Client: The target is an AlpA family transcriptional regulator from the Terrabacteria group: MTTSALRPALTAVDIGERLSLNRTSVYRLFSRKNHPLPHVRTGDTGVRVQADTFERWLREEEQMSVGATTSRRRA

The starting nanobody, numbered sequentially, is: QVQLQESGGGLVEAGGSLRLSCLGSGLTSSFLAAGWFRQAPGKEREFVASIGLVRGSTNYADSVKGRFTISRDNAKNTVYLQMSSLKPEDTAVYYCAGNTFDGRRVWGQGTQVTVSS

This is the structural model for those sequences.
Amino acid sequence: MTTSALRPALTAVDIGERLSLNRTSVYRLFSRKNHPLPHVRTGDTGVRVQADTFERWLREEEQMSVGATTSRRRA
Amino acid sequence: QVQLQESGGGLVEAGGSLRLSCLGSGLTSSFLAAGWFRQAPGKEREFVASIGLVRGSTNYADSVKGRFTISRDNAKNTVYLQMSSLKPEDTAVYYCAGNTFDGRRVWGQGTQVTVSS
Repeated sequence: MTTSALRPALTAVDIGERLSLNRTSVYRLFSRKNHPLPHVRTGDTGVRVQADTFERWLREEEQMSVGATTSRRRA
Repeated sequence: QVQLQESGGGLVEAGGSLRLSCLGSGLTSSFLAAGWFRQAPGKEREFVASIGLVRGSTNYADSVKGRFTISRDNAKNTVYLQMSSLKPEDTAVYYCAGNTFDGRRVWGQGTQVTVSS
């Protein structure tokens, strides 16, 4: 249907620039025990995060107190 | 090492206002979000307000919406809580907190706010 609304997936470099983190620290977001950033591996060496996944994860981090529960309308 | 330091607490009459400050060396480089929690005598620590340090989004507990405003000043590495229309039930120790990029929460020492009726 619509073909041009999708935003490009974010690389670890992209996420680091947005959060002011080096690449090692971005990897820790993927692997940390508490609320890890969801991601997909791409081939041998890459990691990708969909832009809407990153935005939702960041919003959840920003709420600080709603981690246990969210409204019933959350995705 | 990341540290948070609160200031601005005190005694105030009901209906009054206070502004709390939270200074964090390295605040924008170590935290994804910062906020305020409070603990009244005999009660559990509860969320008050938060602000995202990447994009400035704000969140409030229902009990303070419309009365409290969280803000930040990136140049001063400071997060503020402007409290207005204070009520006796707002009496508590207020704690600044930050969520680090590696999933830890850092706490300040707390500042007492006492609202007399």

Consultant: Every structure and effect here is predicted, and none rests on a binding measurement.

Client: What happens with aspartate in place of the nanobody's Ala34, valine in place of Gly35 and tyrosine in place of Ala97?

Consultant: Predicted affinity falls sharply. The original small residues all graze the target's Met64, and the mutant has no reliable binding position. Larger side chains may crowd that methionine.

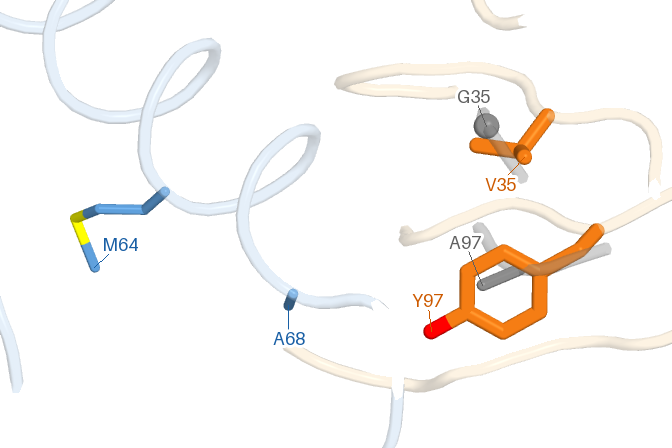
Valine at 35 and tyrosine at 97 near Met64 and Ala68, with old side chains gray, new ones orange and target residues blue. Only one of the repeated predictions is pictured each time, with dashes for its possible hydrogen bonds; some don't hold up in repeat predictions, and the text doesn't count them.

Client: And tyrosine in place of both Ala33 and Phe101?

Consultant: This mutant is expected to be a much weaker binder, and its placement is uncertain. In the baseline, CDR1's Ala33 rests against the target's Glu62 and Met64, and CDR3's Phe101 against Leu21 and Ser25. Either the bulk at 33 or the hydroxyl at 101 could interfere.

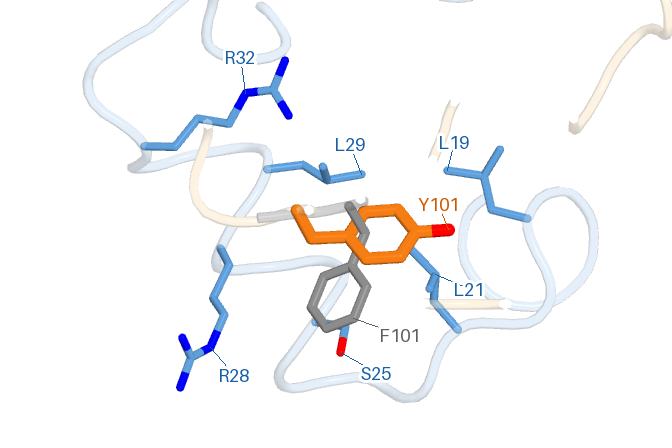
Tyrosine at 101 with target Leu21, Ser25 and Leu29.

Client: What about histidine in place of Gly52 and threonine in place of Phe101?

Consultant: The modelled interface deteriorates badly, leaving no dependable arrangement. Histidine adds a ring where CDR2 skims the target's Glu62, while threonine probably cannot cover Leu21 as phenylalanine does.

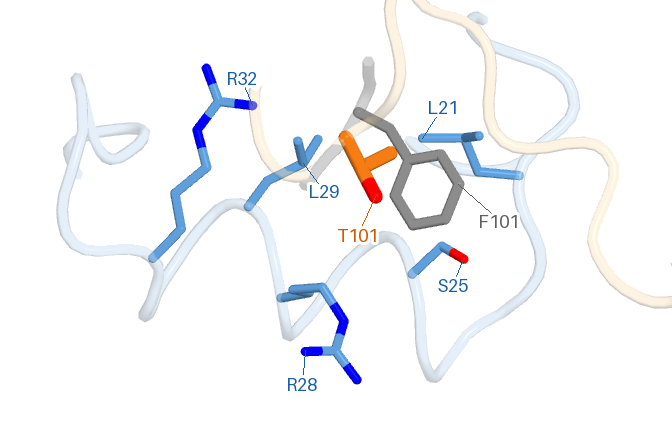
Threonine at 101 with target Leu21, Ser25 and Leu29.

Client: Suppose we put asparagine in place of Leu32 and Gly103, and tyrosine in place of Ser57?

Consultant: Predicted binding is reduced. Asn32 hydrogen-bonds to the target's Glu61 but gives up leucine's hydrophobic contact with Leu19 and Trp57. Tyr57 leans on the target's Glu62 without serine's hydrogen bond, and Asn103 bonds to Arg32. The nanobody shifts, and its Arg55 loses a salt bridge to Glu62, so the new bonds apparently fail to repay the losses.

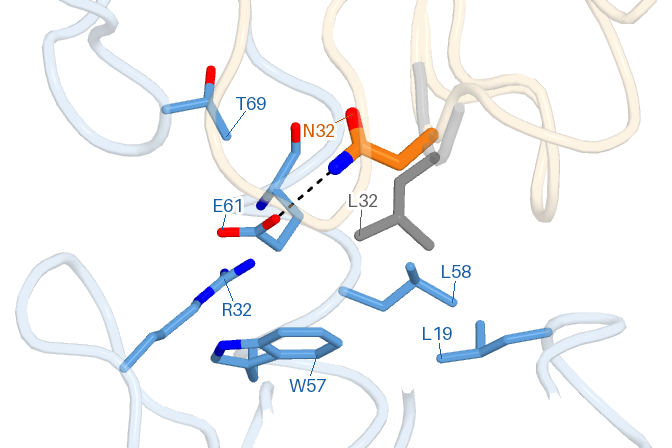
Asparagine at 32 with target Leu19, Trp57 and Glu61.

Client: How does tyrosine in place of Ala33 fare with glutamate in place of Asn99?

Consultant: Predicted affinity drops steeply, and no trustworthy complex emerges. Both original residues touch the target's Met64. Tyrosine may again be too large, and glutamate could be repelled by the target's Glu61 and Glu62.

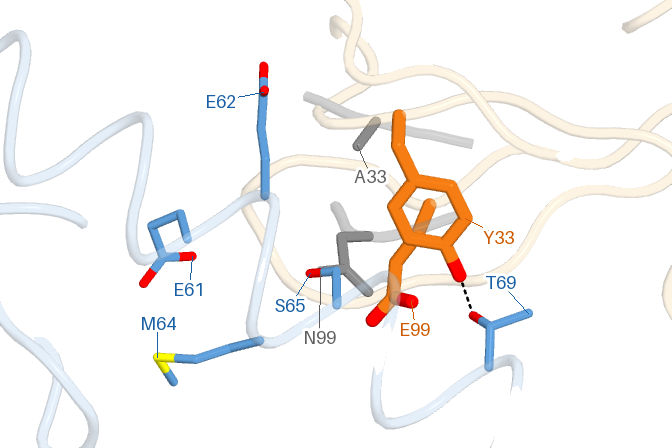
Tyrosine at 33 and glutamate at 99 with target Glu61, Glu62 and Met64.

Client: What of aspartate in place of Thr100 and leucine in place of Phe101?

Consultant: Predicted binding is improved, and this becomes the baseline. Leu101 keeps the contact with the target's Leu21 and the backbone hydrogen bond to Arg32, while exchanging Ser25 for hydrophobic Leu29. Asp100, like threonine, only brushes Arg32, but the nanobody's Asp102 gains a salt bridge to Arg28. Extra negative charge may suit this basic patch, though neither substitution is isolated.

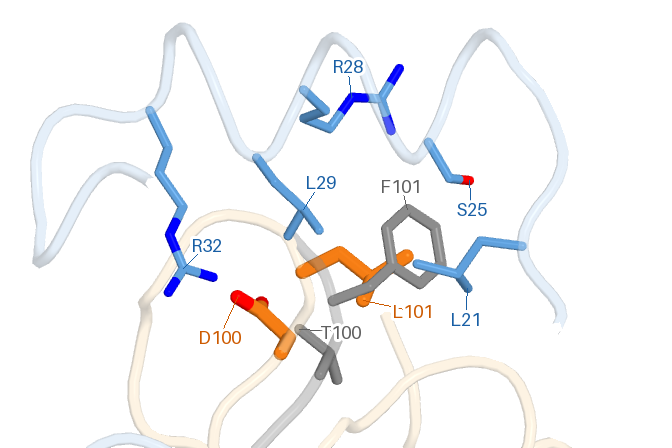
Aspartate at 100 and leucine at 101 with target Leu21, Arg28, Leu29 and Arg32.

Client: And serine in place of Gly103 with histidine in place of Arg105?

Consultant: Predicted binding is essentially unchanged, so the baseline stays. Ser103 gains a hydrogen bond to the target's Glu61. His105 still touches Met64 but loses arginine's bonds to the Met64 and Val66 backbone. Both new residues bond to Ala68 through their backbones, and the gains and losses seem to cancel.

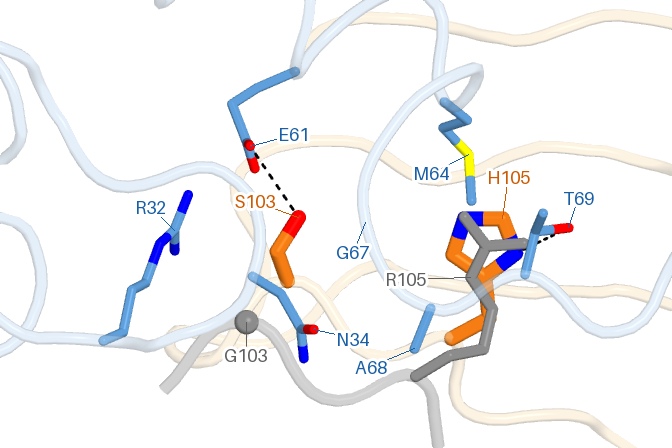
Serine at 103 and histidine at 105 with target Glu61, Met64 and Ala68.

Client: What follows from serine in place of Gly35 and histidine in place of Asn59?

Consultant: A weaker binder is expected. Ser35 bonds to the backbone of the target's Ser65, but His59 loses asparagine's hold on Glu62 and Gln63. The nanobody moves, and its Ala33 and Ser50 part from Met64, which may be the greater cost.

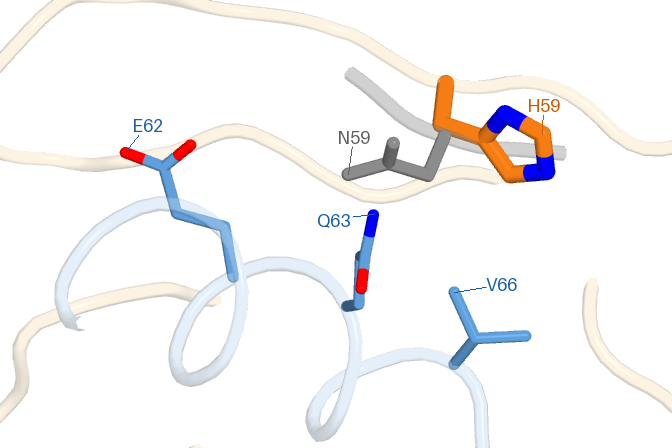
Histidine at 59 with target Glu62, Gln63 and Val66.

Client: How about alanine in place of Val54 and threonine in place of Asn59?

Consultant: The modelled interface improves, and both substitutions carry forward. Ala54 still touches the target's Leu19, whereas Thr59 has no lasting contact. Some hydrogen bonds disappear, but a shift brings the framework's Phe37 and Phe47 against the target's Met64. Better burial of that methionine may explain the gain.

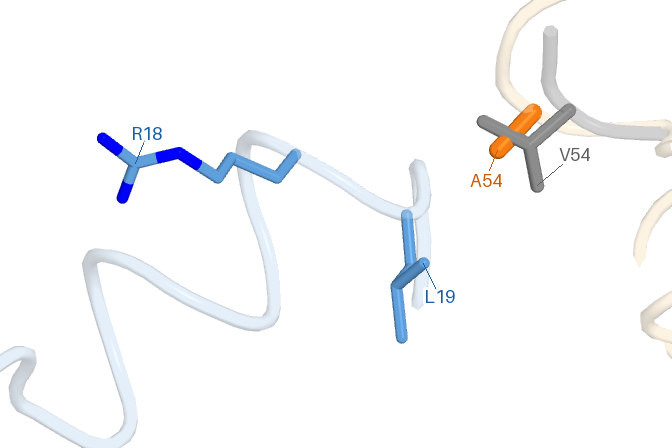
Alanine at 54 with target Arg18 and Leu19.

Client: What does phenylalanine in place of Leu32 do alongside lysine in place of Gly98?

Consultant: Predicted affinity falls a long way. Phe32 keeps leucine's partners and adds the target's Leu29, while Lys98, like glycine, hardly reaches Met64. Ala54 loses the target's Leu19, but the contacts do not explain so large a drop.

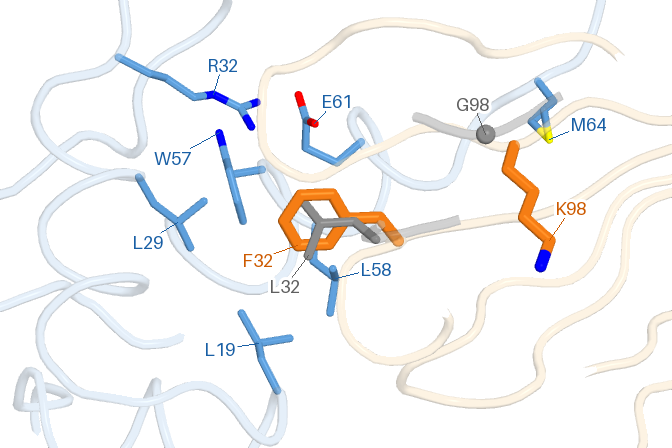
Phenylalanine at 32 and lysine at 98 with target Leu19, Leu29, Trp57 and Met64.

Client: And glycine in place of Ala33, valine in place of Thr59 and threonine in place of Gly98?

Consultant: Predicted binding is greatly reduced. Without alanine's methyl group, position 33 only grazes the target's Glu62 and Met64. Val59 reaches Gln63 and Thr98 adds little, while the nanobody shifts and its Phe37 and Phe47 leave Met64. Uncovering the methionine again looks costly.

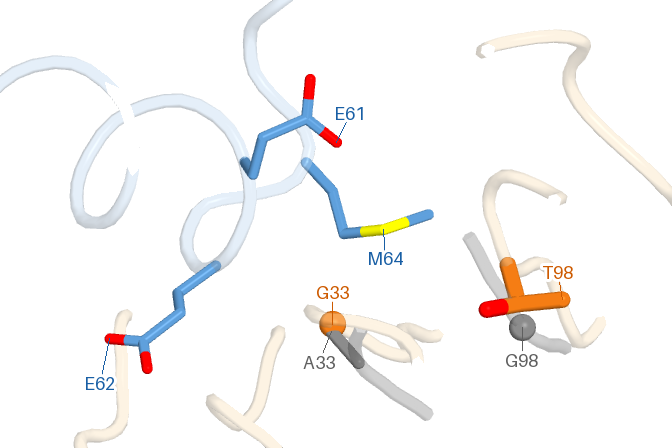
Glycine at 33 and threonine at 98 with target Glu61, Glu62 and Met64.

Client: What about lysine in place of Asn99 and glutamate in place of Asp102?

Consultant: The modelled interface deteriorates. Glu102 preserves the salt bridge to the target's Arg28. Lys99 keeps asparagine's bonds to the Glu61 and Gln63 backbone but lies against Glu61 instead of Met64, a plausible source of the loss.

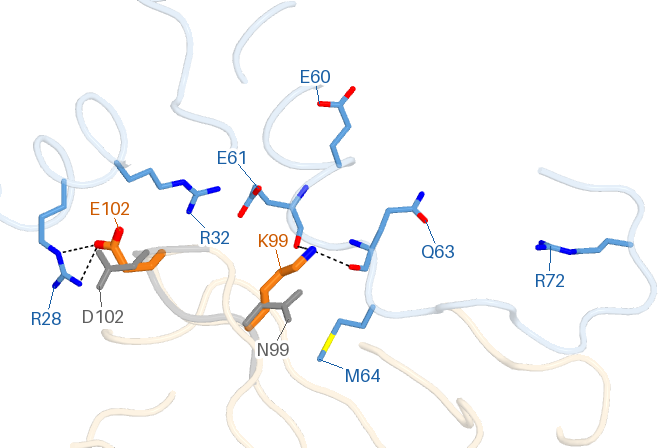
Lysine at 99 and glutamate at 102 with target Arg28, Glu61 and Met64.

Client: Suppose we put leucine in place of Gly52, histidine in place of Ala54 and phenylalanine in place of Leu101?

Consultant: Predicted affinity rises, making this the baseline. Leu52 rests on the target's Glu62, which glycine scarcely reached, and His54 meets Ser20 and Leu21 instead of Leu19. The restored Phe101 adds Ser25 to leucine's contacts with Leu21, Arg28 and Leu29. Fuller coverage probably helps, although the nanobody also shifts and the credit cannot be divided.

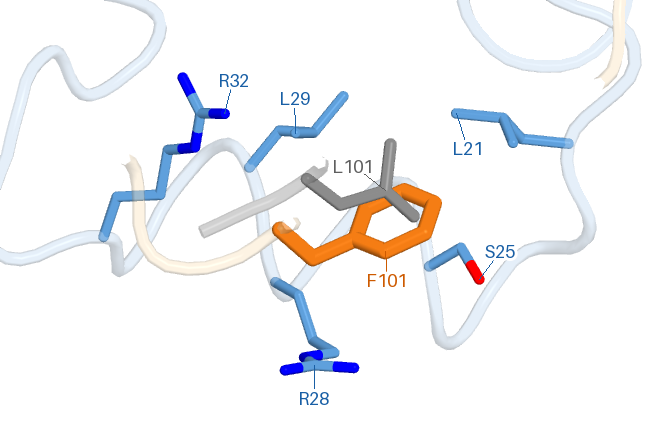
Phenylalanine at 101 with target Leu21, Ser25, Arg28 and Leu29.

Client: What comes of arginine in place of Ser50, serine in place of Gly103 and isoleucine in place of Arg105?

Consultant: The mutant is expected to bind far more weakly, with no credible placement. Little Ser50 sits against the target's Met64 and bonds to the Glu62 backbone, where arginine may not fit. Isoleucine cannot make Arg105's side-chain hydrogen bonds. Ser103 was tolerated alongside His105, so it is the least likely cause.

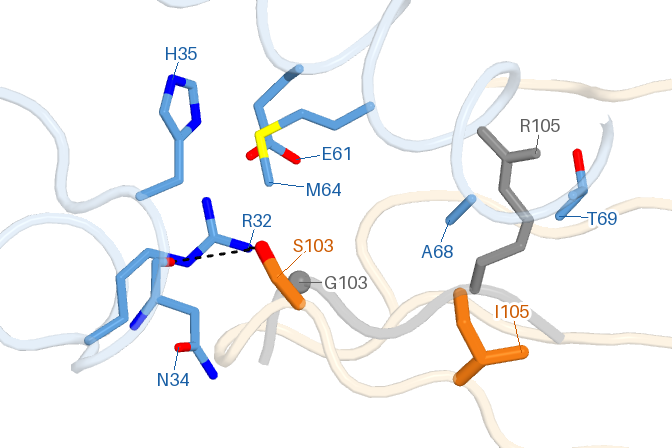
Serine at 103 and isoleucine at 105 with target Asn34, Met64 and Ala68.

Client: And leucine in place of Gly35 with tyrosine in place of Phe101?

Consultant: The modelled interface deteriorates severely. Tyr101 retains all of phenylalanine's contacts, but Leu35 grazes the target's Glu61 and Glu62 rather than Met64, and the nanobody's Ser50 and Arg105 no longer rest on that methionine. This suggests crowding at 35, without clearing the tyrosine.

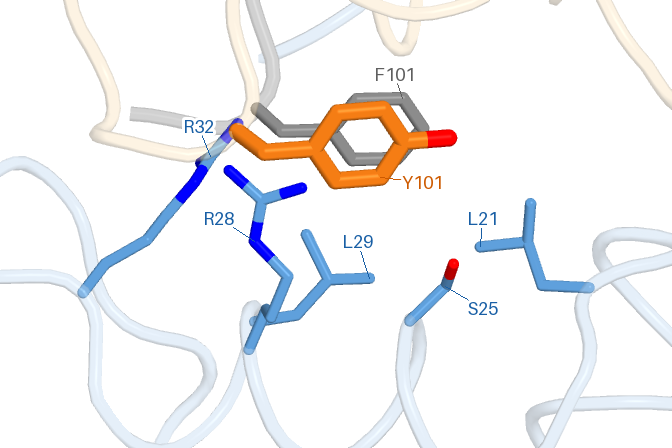
Tyrosine at 101 with target Leu21, Ser25, Arg28 and Leu29.

Client: What about tyrosine in place of Ala34, phenylalanine in place of Leu52 and glutamate in place of Asp100?

Consultant: Predicted binding is much reduced, and the complex cannot be modelled reliably. Ala34 borders the target's Met64, Leu52 meets Glu62, and Asp100's backbone bonds to Arg32. Each replacement is larger, so crowding is possible.

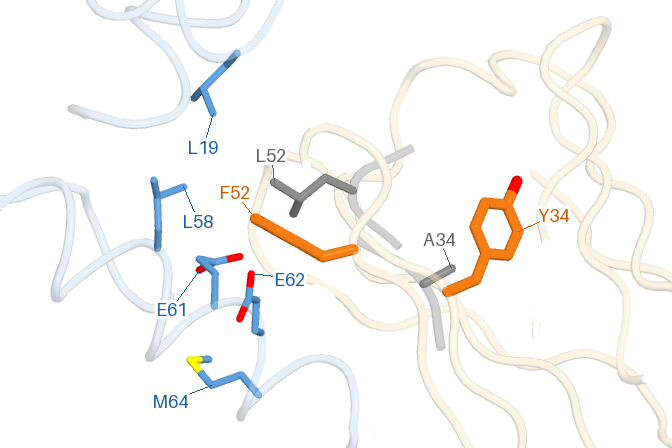
Tyrosine at 34 and phenylalanine at 52 with target Glu62 and Met64.

Client: Which design is best overall?

Consultant: The one carrying Leu52, His54, Thr59 and Asp100, with Phe101 restored. It is expected to be a far stronger binder than the start, and its interface is confidently modelled: QVQLQESGGGLVEAGGSLRLSCLGSGLTSSFLAAGWFRQAPGKEREFVASILLHRGSTTYADSVKGRFTISRDNAKNTVYLQMSSLKPEDTAVYYCAGNDFDGRRVWGQGTQVTVSS

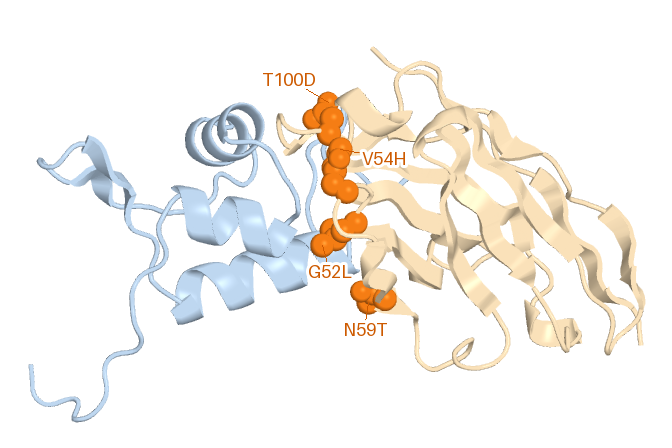
The final complex, with the target pale blue, the nanobody pale orange and side chains differing from the start as orange spheres.

Client: So what does this target want from a binder?

Consultant: The predictions favor enclosing the target's Met64 with the nanobody's Phe37, small Ser50, neutral Asn99 and Arg105, which also bonds to the nearby target backbone. They favor phenylalanine or leucine at 101 against the target's Leu21 and Leu29, with Asp100 beside Arg32 and an acidic residue at 102 facing Arg28. Leucine at 32 suits the target's Trp57, leucine at 52 covers Glu62, and histidine at 54 reaches Ser20 and Leu21.

They disfavor enlarging the nanobody's positions 33 to 35, 50, 97 and 98, removing Ala33's methyl group, charging position 99, or putting tyrosine or threonine at 101. Every mutant combines substitutions, so these preferences are inferences.